# A nanobody against a putative pre-16S rRNA nuclease

The starting design is a nanobody that lies across a helix and the neighboring strands of a putative pre-16S rRNA nuclease from Caldanaerobacter subterraneus subsp. tengcongensis. All structures and binding outcomes here are computed, not measured.

Target sequence: MRVLGLDVGDKTIGVAISDVSSTIAQGITTIRRKSFVEDVKAIEEIVKKYSVEKVVVGLPKNMNGSIGPQGEKVIKFGEKLREVLRIPVVFWDERLTTLQAERFLIEGVDMSRGKRKKVIDKLAATIILQSYLDSQKNS

Starting design: EVQLVESGGGLVQAGGSLRLSCVASGIIISRIYAAWYRQPPGNERDWVATIIGDHIIYADSVKGRFTVSRDNAKNTLYLQMNSLEPEDTATYYCWDNYHEIWGQGTLVTVSS

This is the structural model for those sequences.
Amino acid sequence: MRVLGLDVGDKTIGVAISDVSSTIAQGITTIRRKSFVEDVKAIEEIVKKYSVEKVVVGLPKNMNGSIGPQGEKVIKFGEKLREVLRIPVVFWDERLTTLQAERFLIEGVDMSRGKRKKVIDKLAATIILQSYLDSQKNS
Amino acid sequence: EVQLVESGGGLVQAGGSLRLSCVASGIIISRIYAAWYRQPPGNERDWVATIIGDHIIYADSVKGRFTVSRDNAKNTLYLQMNSLEPEDTATYYCWDNYHEIWGQGTLVTVSS
């Protein structure tokens, strides 16, 4: 089963995908957000192209576990995405994933800030999806 | 086993009220990440509301009329529906995010 991972931000959506056995996540692209309709269409095209059977959306929470305004925006996006997609859409906790991605890049790669942001978004989506996949193996 | 069972649907006149129940088995309701959805006859599923722990978010179409609540002792989620209108006619489902399961649904019919 191929699983898609999304890191939904205000300006971009990081996209990762699993292998057919739902074992390993890999970042594939970053969508620059335009409108809900255009964003969903871009996601639907990826879902069709790779025969995706499930979508995992990172759920940003404050470190104390509460849902802030960004978390509410992401929840509404994912719930509206679930209305449109005929496949399961699930939320997954991402409290540490963006920090982890930044740490990899700062320590390992000399990049411009703009290029680093795009790479970080894909890495965050990969970390979210990989964390989800790992949790399913132990359940 | 993990299950969600909805109940409380029925026929009600416009302006009336109903309370739907979603009884959970194998899920700790105080930690639930769940949503209420509804499917009008011949149409797609529409999001109604989401509960994550104590945080509740409503779709604009139901805000102010519908209220989600939880009874931890009965391991049950509720959807209190007030000021019902014919466009609220649908089969109502609860969904659990982490177990990725739907209930079987309960039909609500609102007559004009």
């Amino acid at each position: 089963m191929r699983v898609l991972g999304l890191d939904v931000g205000d300006k971009t959506i990081g996209v990762a995908i699993s292998d057919v056995s739902s074992t390993i996540a890999q970042g594939i692209t970053t969508i620059r957000r335009k409108s809900f309709v255009e964003d969903v269409k871009a996601i639907e095209e990826i879902v069709k192209k790779y025969s995706v059977e499930k979508v995992v959306v990172g759920l940003p929470k404050n470190m104390n576990g509460s849902i802030g305004p960004q978390g509410e925006k992401v929840i509404k996006f994912g719930e509206k995405l679930r209305e449109v997609l005929r496949i399961p859409v699930v939320f997954w906790d991402e409290r540490l994933t963006t920090l982890q991605a930044e740490r990899f890049l700062i320590e390992g790669v000399d990049m411009s800030r703009g290029k680093r942001k795009k790479v970080i978004d894909k890495l965050a989506a990969t970390i979210i999806l990989q964390s989800y996949l790992d949790s399913q193996k132990n359940s | 086993e993990v299950q969600l069972v909805e109940s409380g649907g029925g026929l009600v006149q416009a302006g009336g009220s109903l309370r739907l129940s979603c009884v959970a088995s194998g899920i700790i309701i105080s930690r639930i990440y769940a949503a209420w959805y509804r499917q009008p006859p011949g149409n797609e599923r529409d999001w109604v509301a989401t509960i994550i722990g104590d945080h509740i978010i409503y779709a604009d179409s139901v805000k102010g009329r519908f209220t989600v609540s939880r009874d931890n002792a009965k391991n049950t989620l509720y959807l209190q529906m007030n000021s019902l209108e014919p466009e609220d006619t649908a089969t109502y489902y609860c969904w659990d995010n982490y177990h990725e399961i739907w209930g079987q649904g309960t039909l609500v019919t609102v007559s004009s």

Numbering runs sequentially along each chain, without an antibody scheme. The binder's framework residues Tyr37, Trp47 and Trp102, along with Trp95 of CDR3, cover the target helix from Lys76 to Glu83. CDR2 meets that helix around Glu72, Ile75 and Glu79. Tyr33 of CDR1 rests on the target's Leu59 and Phe91, while CDR3 follows the strand from Val90 to Trp92.

## A35L, N97I and Y98F

Together, A35L, N97I and Y98F are predicted to impair binding severely. Binder Asn97 normally hydrogen-bonds to the backbone of target Phe91, which an isoleucine side chain cannot do. Leucine also adds bulk where Ala35 grazes the target's Glu79. Either could matter, but the variant has no reliable placement to inspect.

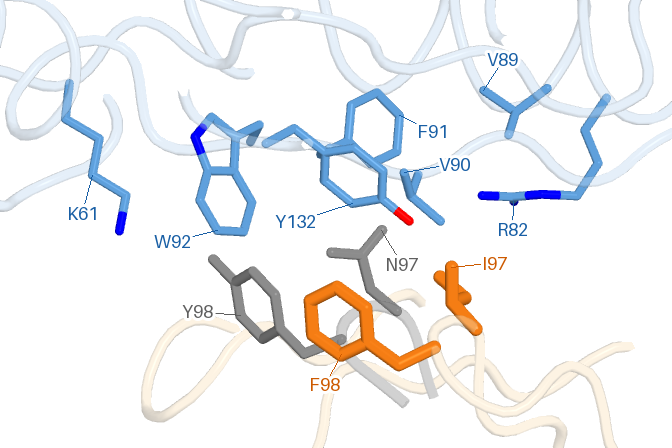
N97I and Y98F beside target Val90, Phe91 and Trp92, with old side chains gray, new ones orange and target residues blue. In every panel, a dashed line is a polar contact in that particular model; the discussion ignores those that don't recur across predictions.

## T50I, I52T and N97S

The variant with T50I, I52T and N97S gives a large predicted loss and no convincing complex. Isoleucine lacks the hydroxyl that binder Thr50 offers to target Glu79, and threonine at 52 presents less hydrocarbon to target Ile75. Serine may be too short to replace Asn97 at the strand.

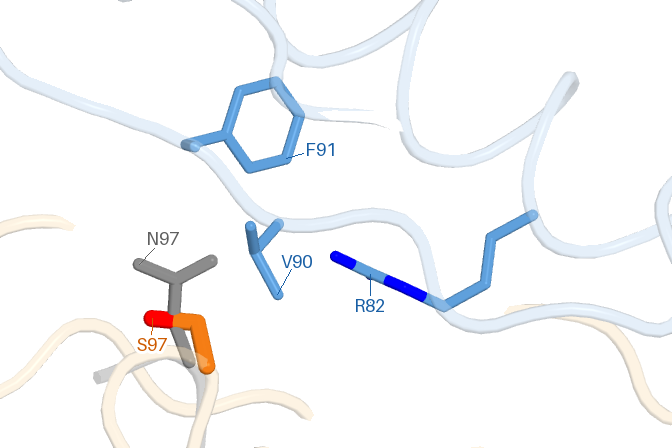
N97S near target Val90 and Phe91, with the variant overlaid on the earlier pose.

## T50R, N97Y and Y98D

Combining T50R, N97Y and Y98D is computed to be strongly unfavorable. Two compact hydrogen-bonding residues become bulky, and the ring lying against target Trp92 disappears. Crowding is plausible, although the docking is too uncertain to show it.

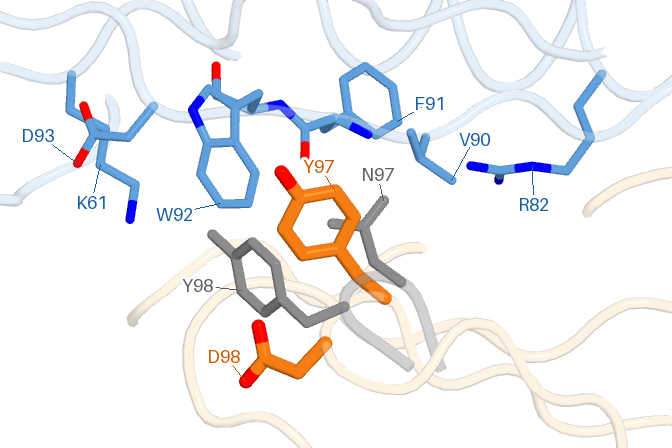
N97Y and Y98D, superimposed on the earlier pose, beside target Phe91 and Trp92.

## Y33I, Y98L and E100F

Y33I, Y98L and E100F are expected to hurt badly, leaving no dependable pose. The binder gives up tyrosines that touch target Leu59, Phe91 and Trp92, and puts a large hydrophobic ring where its glutamate meets target Lys54 and Tyr132. These effects cannot be separated.

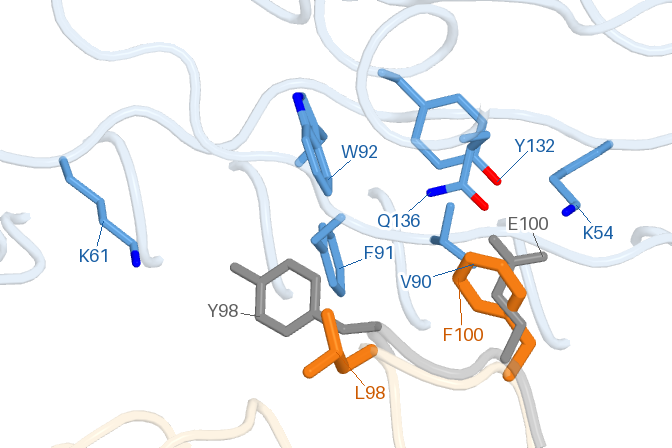
E100F and Y98L with target Lys54, Trp92 and Tyr132.

## Y33D, I57L and E100D

A large predicted loss follows Y33D, I57L and E100D. The new contacts are uncertain, but aspartate at 33 would bring a charge against the target's hydrophobic Leu59 and Phe91, probably at a cost. The other edits shift a branch point beside the helix and shorten the acid facing target Lys54.

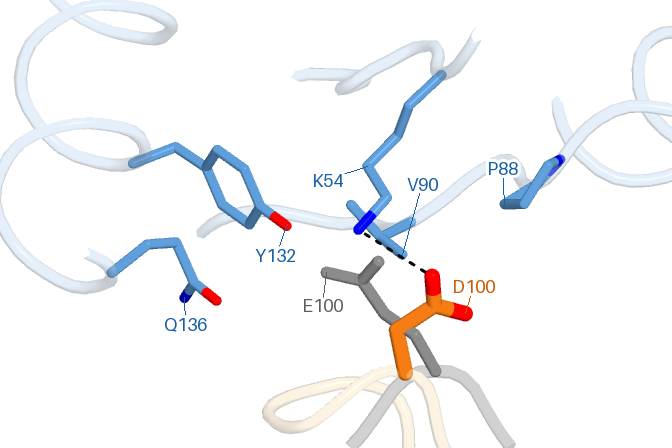
E100D among target Lys54, Val90 and Tyr132.

## I52V, G53D and I57V

I52V, G53D and I57V are predicted to improve binding, and this variant becomes the best design so far. Binder Val52 contacts target Ile67 where isoleucine touched Ile75, while Val57 keeps the same helix partners, Glu72, Ile75 and Lys76. The new Asp53 just reaches target Lys61. Smaller branched residues may seat CDR2 more comfortably, and the nearby opposite charge may contribute.

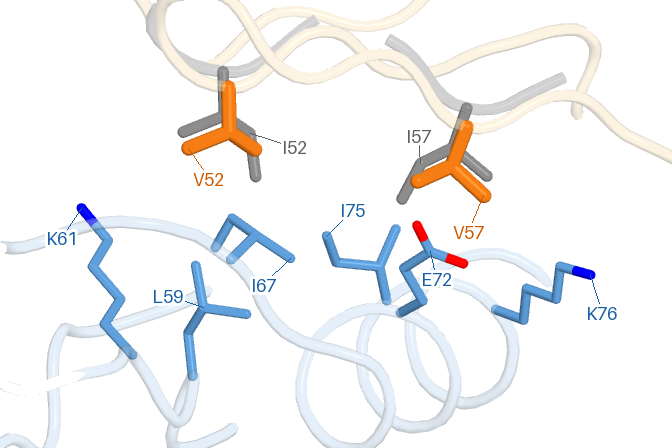
I57V and I52V against target Ile67, Glu72, Ile75 and Lys76.

## H55Y, Y58I and Y98N

With H55Y, Y58I and Y98N, predicted binding is essentially unchanged, so the edits are not kept. Tyrosine does the histidine's job, lying against target Ile67 and hydrogen-bonding to Glu72. The binder loses its contact with target Trp92 and a glancing one from position 58 to Lys76, while its Tyr33 gains a hydrogen bond to target Glu79. The lost contacts may be minor, or the changes may cancel.

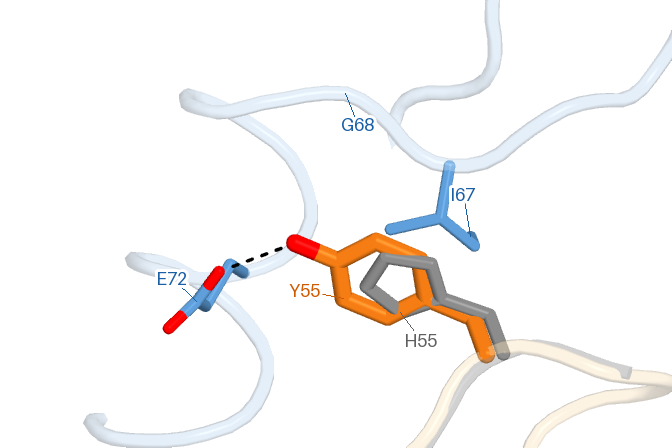
H55Y beside target Ile67, Gly68 and Glu72.

## T50R, V52T and E100N

T50R, V52T and E100N are computed to be highly unfavorable, and no credible pose emerges. Arginine needs much more room against the helix than threonine does, and position 52 turns polar beside target Ile67. Asparagine also removes the charge paired with target Lys54, though its share of the outcome is unknown.

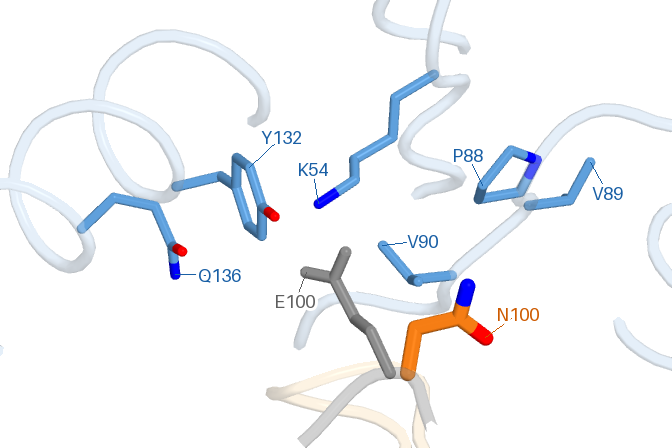
E100N near target Lys54, Val90 and Tyr132.

## I56T, Y98K and E100A

I56T, Y98K and E100A bring a predicted gain and are carried forward. Neither Thr56 nor Lys98 of the binder holds a steady contact, so the packing against target Trp92 is gone. Ala100 only brushes the target's Pro88 and Val90, giving up the salt bridge to Lys54 and the hydrogen bond to Tyr132.

Those losses do not explain the gain. Elsewhere, however, binder Asp53 now forms a salt bridge with target Lys61, so releasing CDR3 may let CDR2 settle closer.

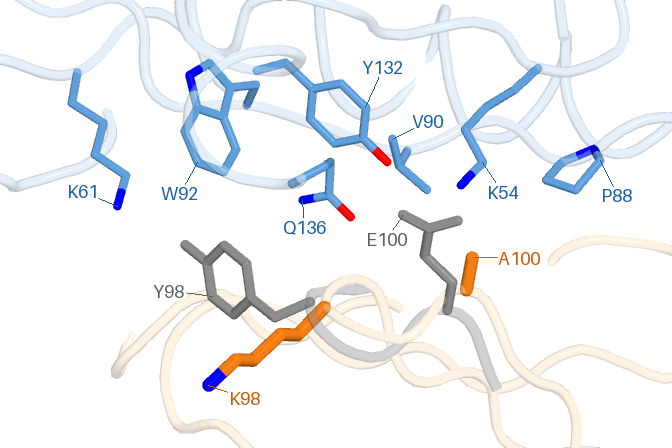
E100A and Y98K with target Lys54, Pro88, Val90 and Trp92.

## T50R, V52I and D53N

The combination of T50R, V52I and D53N is predicted to impair binding greatly. Locally it looks attractive: binder Arg50 forms salt bridges with target Glu72 and Glu79, Ile52 returns to target Ile75, and Trp95 picks up target Pro88.

But neutral Asn53 lets go of target Lys61, and binder Tyr37 loses a hydrogen bond to Glu79. The binder's Trp47 and His55 also stop packing against Lys76 and Glu72, respectively. Arginine may be winning its bridges at the expense of the wider fit along the helix.

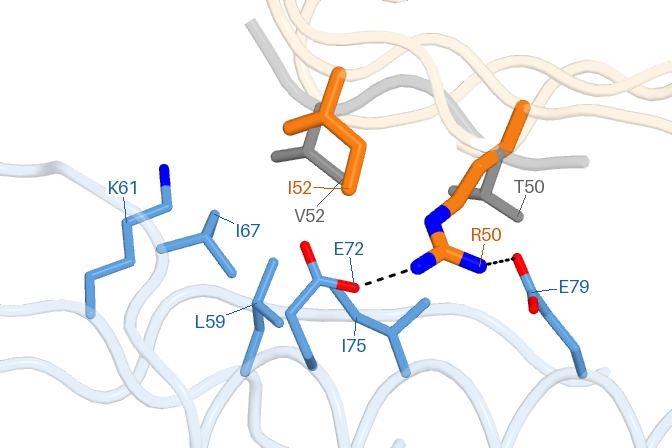
T50R and V52I facing target Glu72, Ile75 and Glu79.

## I32H, Y33I and A34M

I32H, Y33I and A34M are expected to help, and all join the best design so far. Binder Ile33 stays on target Phe91 but drops the tyrosine's packing and hydrogen bond with Glu79. His32 loses a faint contact with target Lys61, Met34 has no steady partner, and binder Tyr37 gains packing against target Glu83.

The benefit may come from the shape of CDR1 or from a closer framework fit. Y33I also appeared in an earlier large predicted loss, so the accompanying residues evidently matter.

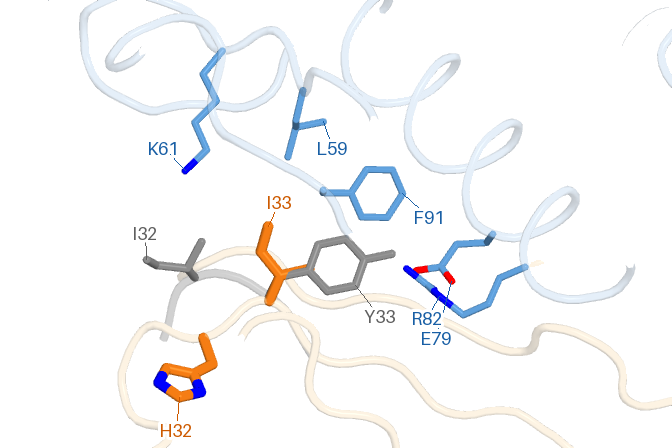
Y33I and I32H near target Lys61, Glu79 and Phe91.

## D53W, H55K and N97W

For D53W, H55K and N97W, the predicted loss is large and the placement unreliable. Bulky tryptophans replace the binder's polar links to target Lys61 and the Phe91 backbone. Lysine could in principle pair with target Glu72, but it lacks the ring that histidine lays against Ile67.

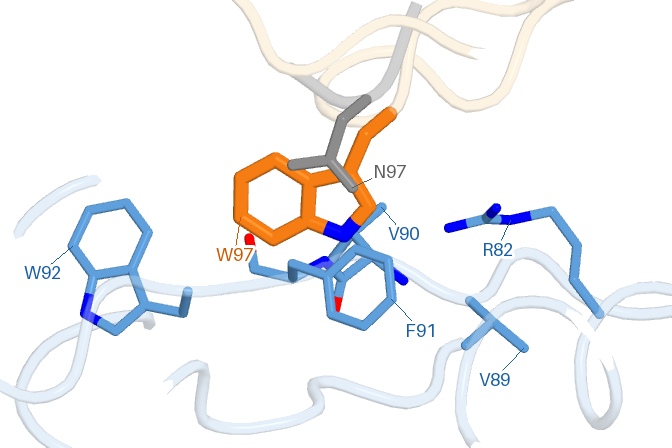
N97W beside target Val90 and Phe91, with the variant placed on the earlier pose.

## I33W, T50R and A100F

Introducing I33W, T50R and A100F is expected to hurt severely. Each enlarges a side chain, facing target Phe91, the helix and Pro88 respectively. The interface probably lacks room for all this bulk, though there is no trustworthy complex to confirm it.

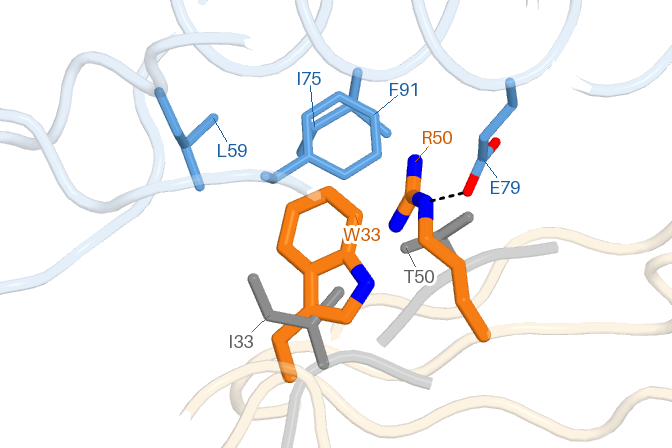
I33W and T50R with target Leu59, Ile75, Glu79 and Phe91.

## A35N, T50I and H55I

A35N, T50I and H55I are computed to be very unfavorable, with the binding mode unresolved. The isoleucine side chains cannot keep the hydrogen bonds to target Glu79 and Glu72, and may cover those acids without satisfying them. Asparagine at 35, near Glu79, apparently does not compensate.

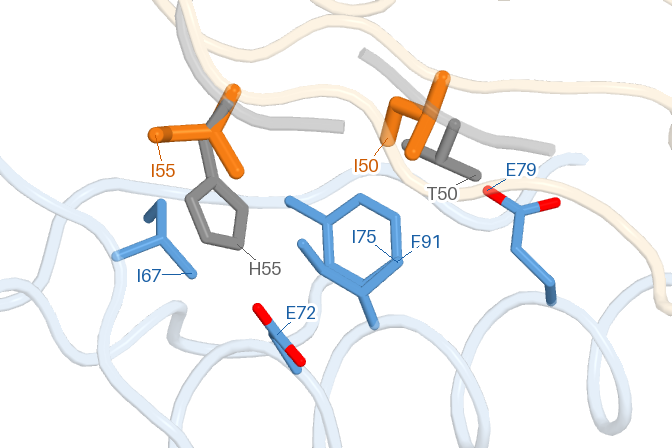
T50I and H55I opposite target Ile67, Glu72, Ile75 and Glu79.

## D53Y, V57G and Y58F

D53Y, V57G and Y58F produce a steep predicted loss and no well-defined pose. Tyrosine cannot maintain the salt bridge to target Lys61, and glycine removes the side chain resting among target Glu72, Ile75 and Lys76. Y58F looks the mildest edit, since that position hardly reaches the target.

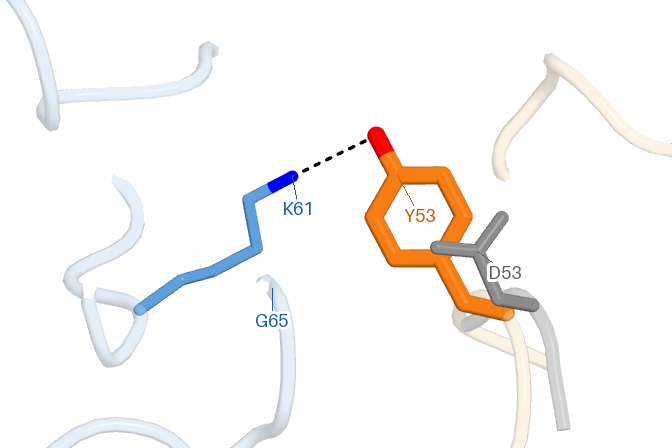
D53Y beside target Lys61 and Gly65.

## T50R, V52A and Y58L

The variant carrying T50R, V52A and Y58L is predicted to impair binding sharply. In the best design so far, Val52 touches both Leu59 and Ile67 of the target. Alanine would probably underfill that patch while arginine crowds the helix, but the variant's own contacts cannot be established.

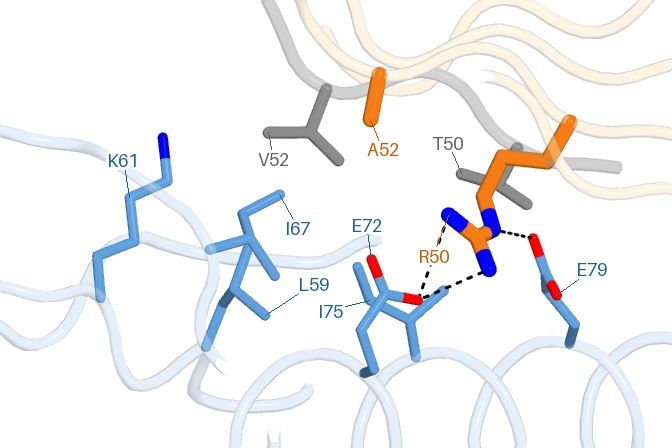
T50R and V52A near target Leu59, Ile67, Ile75 and Glu79.

## V52E, W95I and A100I

A large predicted loss accompanies V52E, W95I and A100I, with no reliable docking. Glutamate would bring a charge into the target's Leu59 and Ile67 patch. Removing binder Trp95 also takes a broad aromatic surface away from target Arg82, and either change could be costly.

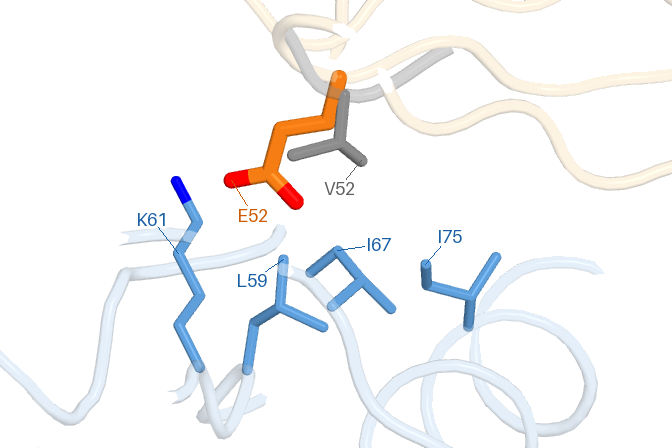
V52E, overlaid on the earlier pose, among target Leu59, Lys61, Ile67 and Ile75.

## D53Y, V57F and W95K

D53Y, V57F and W95K are expected to hurt greatly. The pose is uncertain, but the chemistry suggests reasons: target Lys61 loses its acidic partner, phenylalanine may crowd the helix, and lysine puts a like charge beside target Arg82.

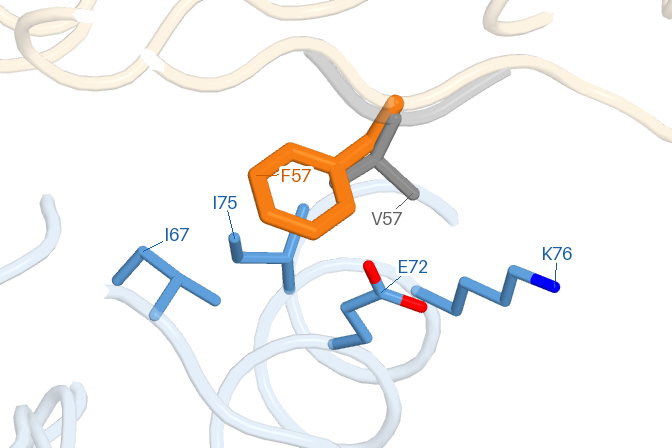
V57F, superimposed on the earlier pose, beside target Glu72, Ile75 and Lys76.

## The final design

The overall best carries I32H, Y33I, A34M, I52V, G53D, I56T, I57V, Y98K and E100A. It is predicted to bind far better than the starting design, and its interface is modelled with confidence.

Final sequence: EVQLVESGGGLVQAGGSLRLSCVASGIIISRHIMAWYRQPPGNERDWVATIVDDHTVYADSVKGRFTVSRDNAKNTLYLQMNSLEPEDTATYYCWDNKHAIWGQGTLVTVSS

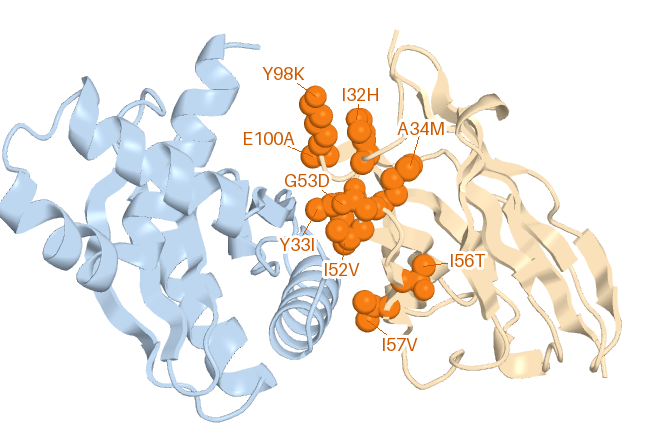
The final complex, with the target pale blue, the binder pale orange and side chains that differ from the start as orange spheres.

## What this target wants from a binder

The predictions favor an aromatic surface over the target helix, with binder Tyr37, Trp47, Trp95 and Trp102 covering Lys76, Glu79, Arg82 and Glu83. Beside it they favor compact hydrophobic residues: binder Ile33 on target Phe91, Val52 on Leu59 and Ile67, and Val57 around Ile75.

The favored polar links join binder Thr50 to target Glu79, Asp53 to Lys61, and Asn97 to the Phe91 backbone. At binder position 55, a hydrogen-bonding ring, histidine or apparently tyrosine, suits target Glu72. The starting contacts of binder positions 98 and 100 are dispensable.

Edits always came in groups, so preferences at single positions are inferences. Still, every variant replacing the binder's Thr50, Asp53, Trp95 or Asn97 is a large predicted loss. The predictions favor keeping those residues, keeping acids off the hydrophobic patch, and avoiding extra bulk against the helix at positions 50 and 57, even when it offers new salt bridges.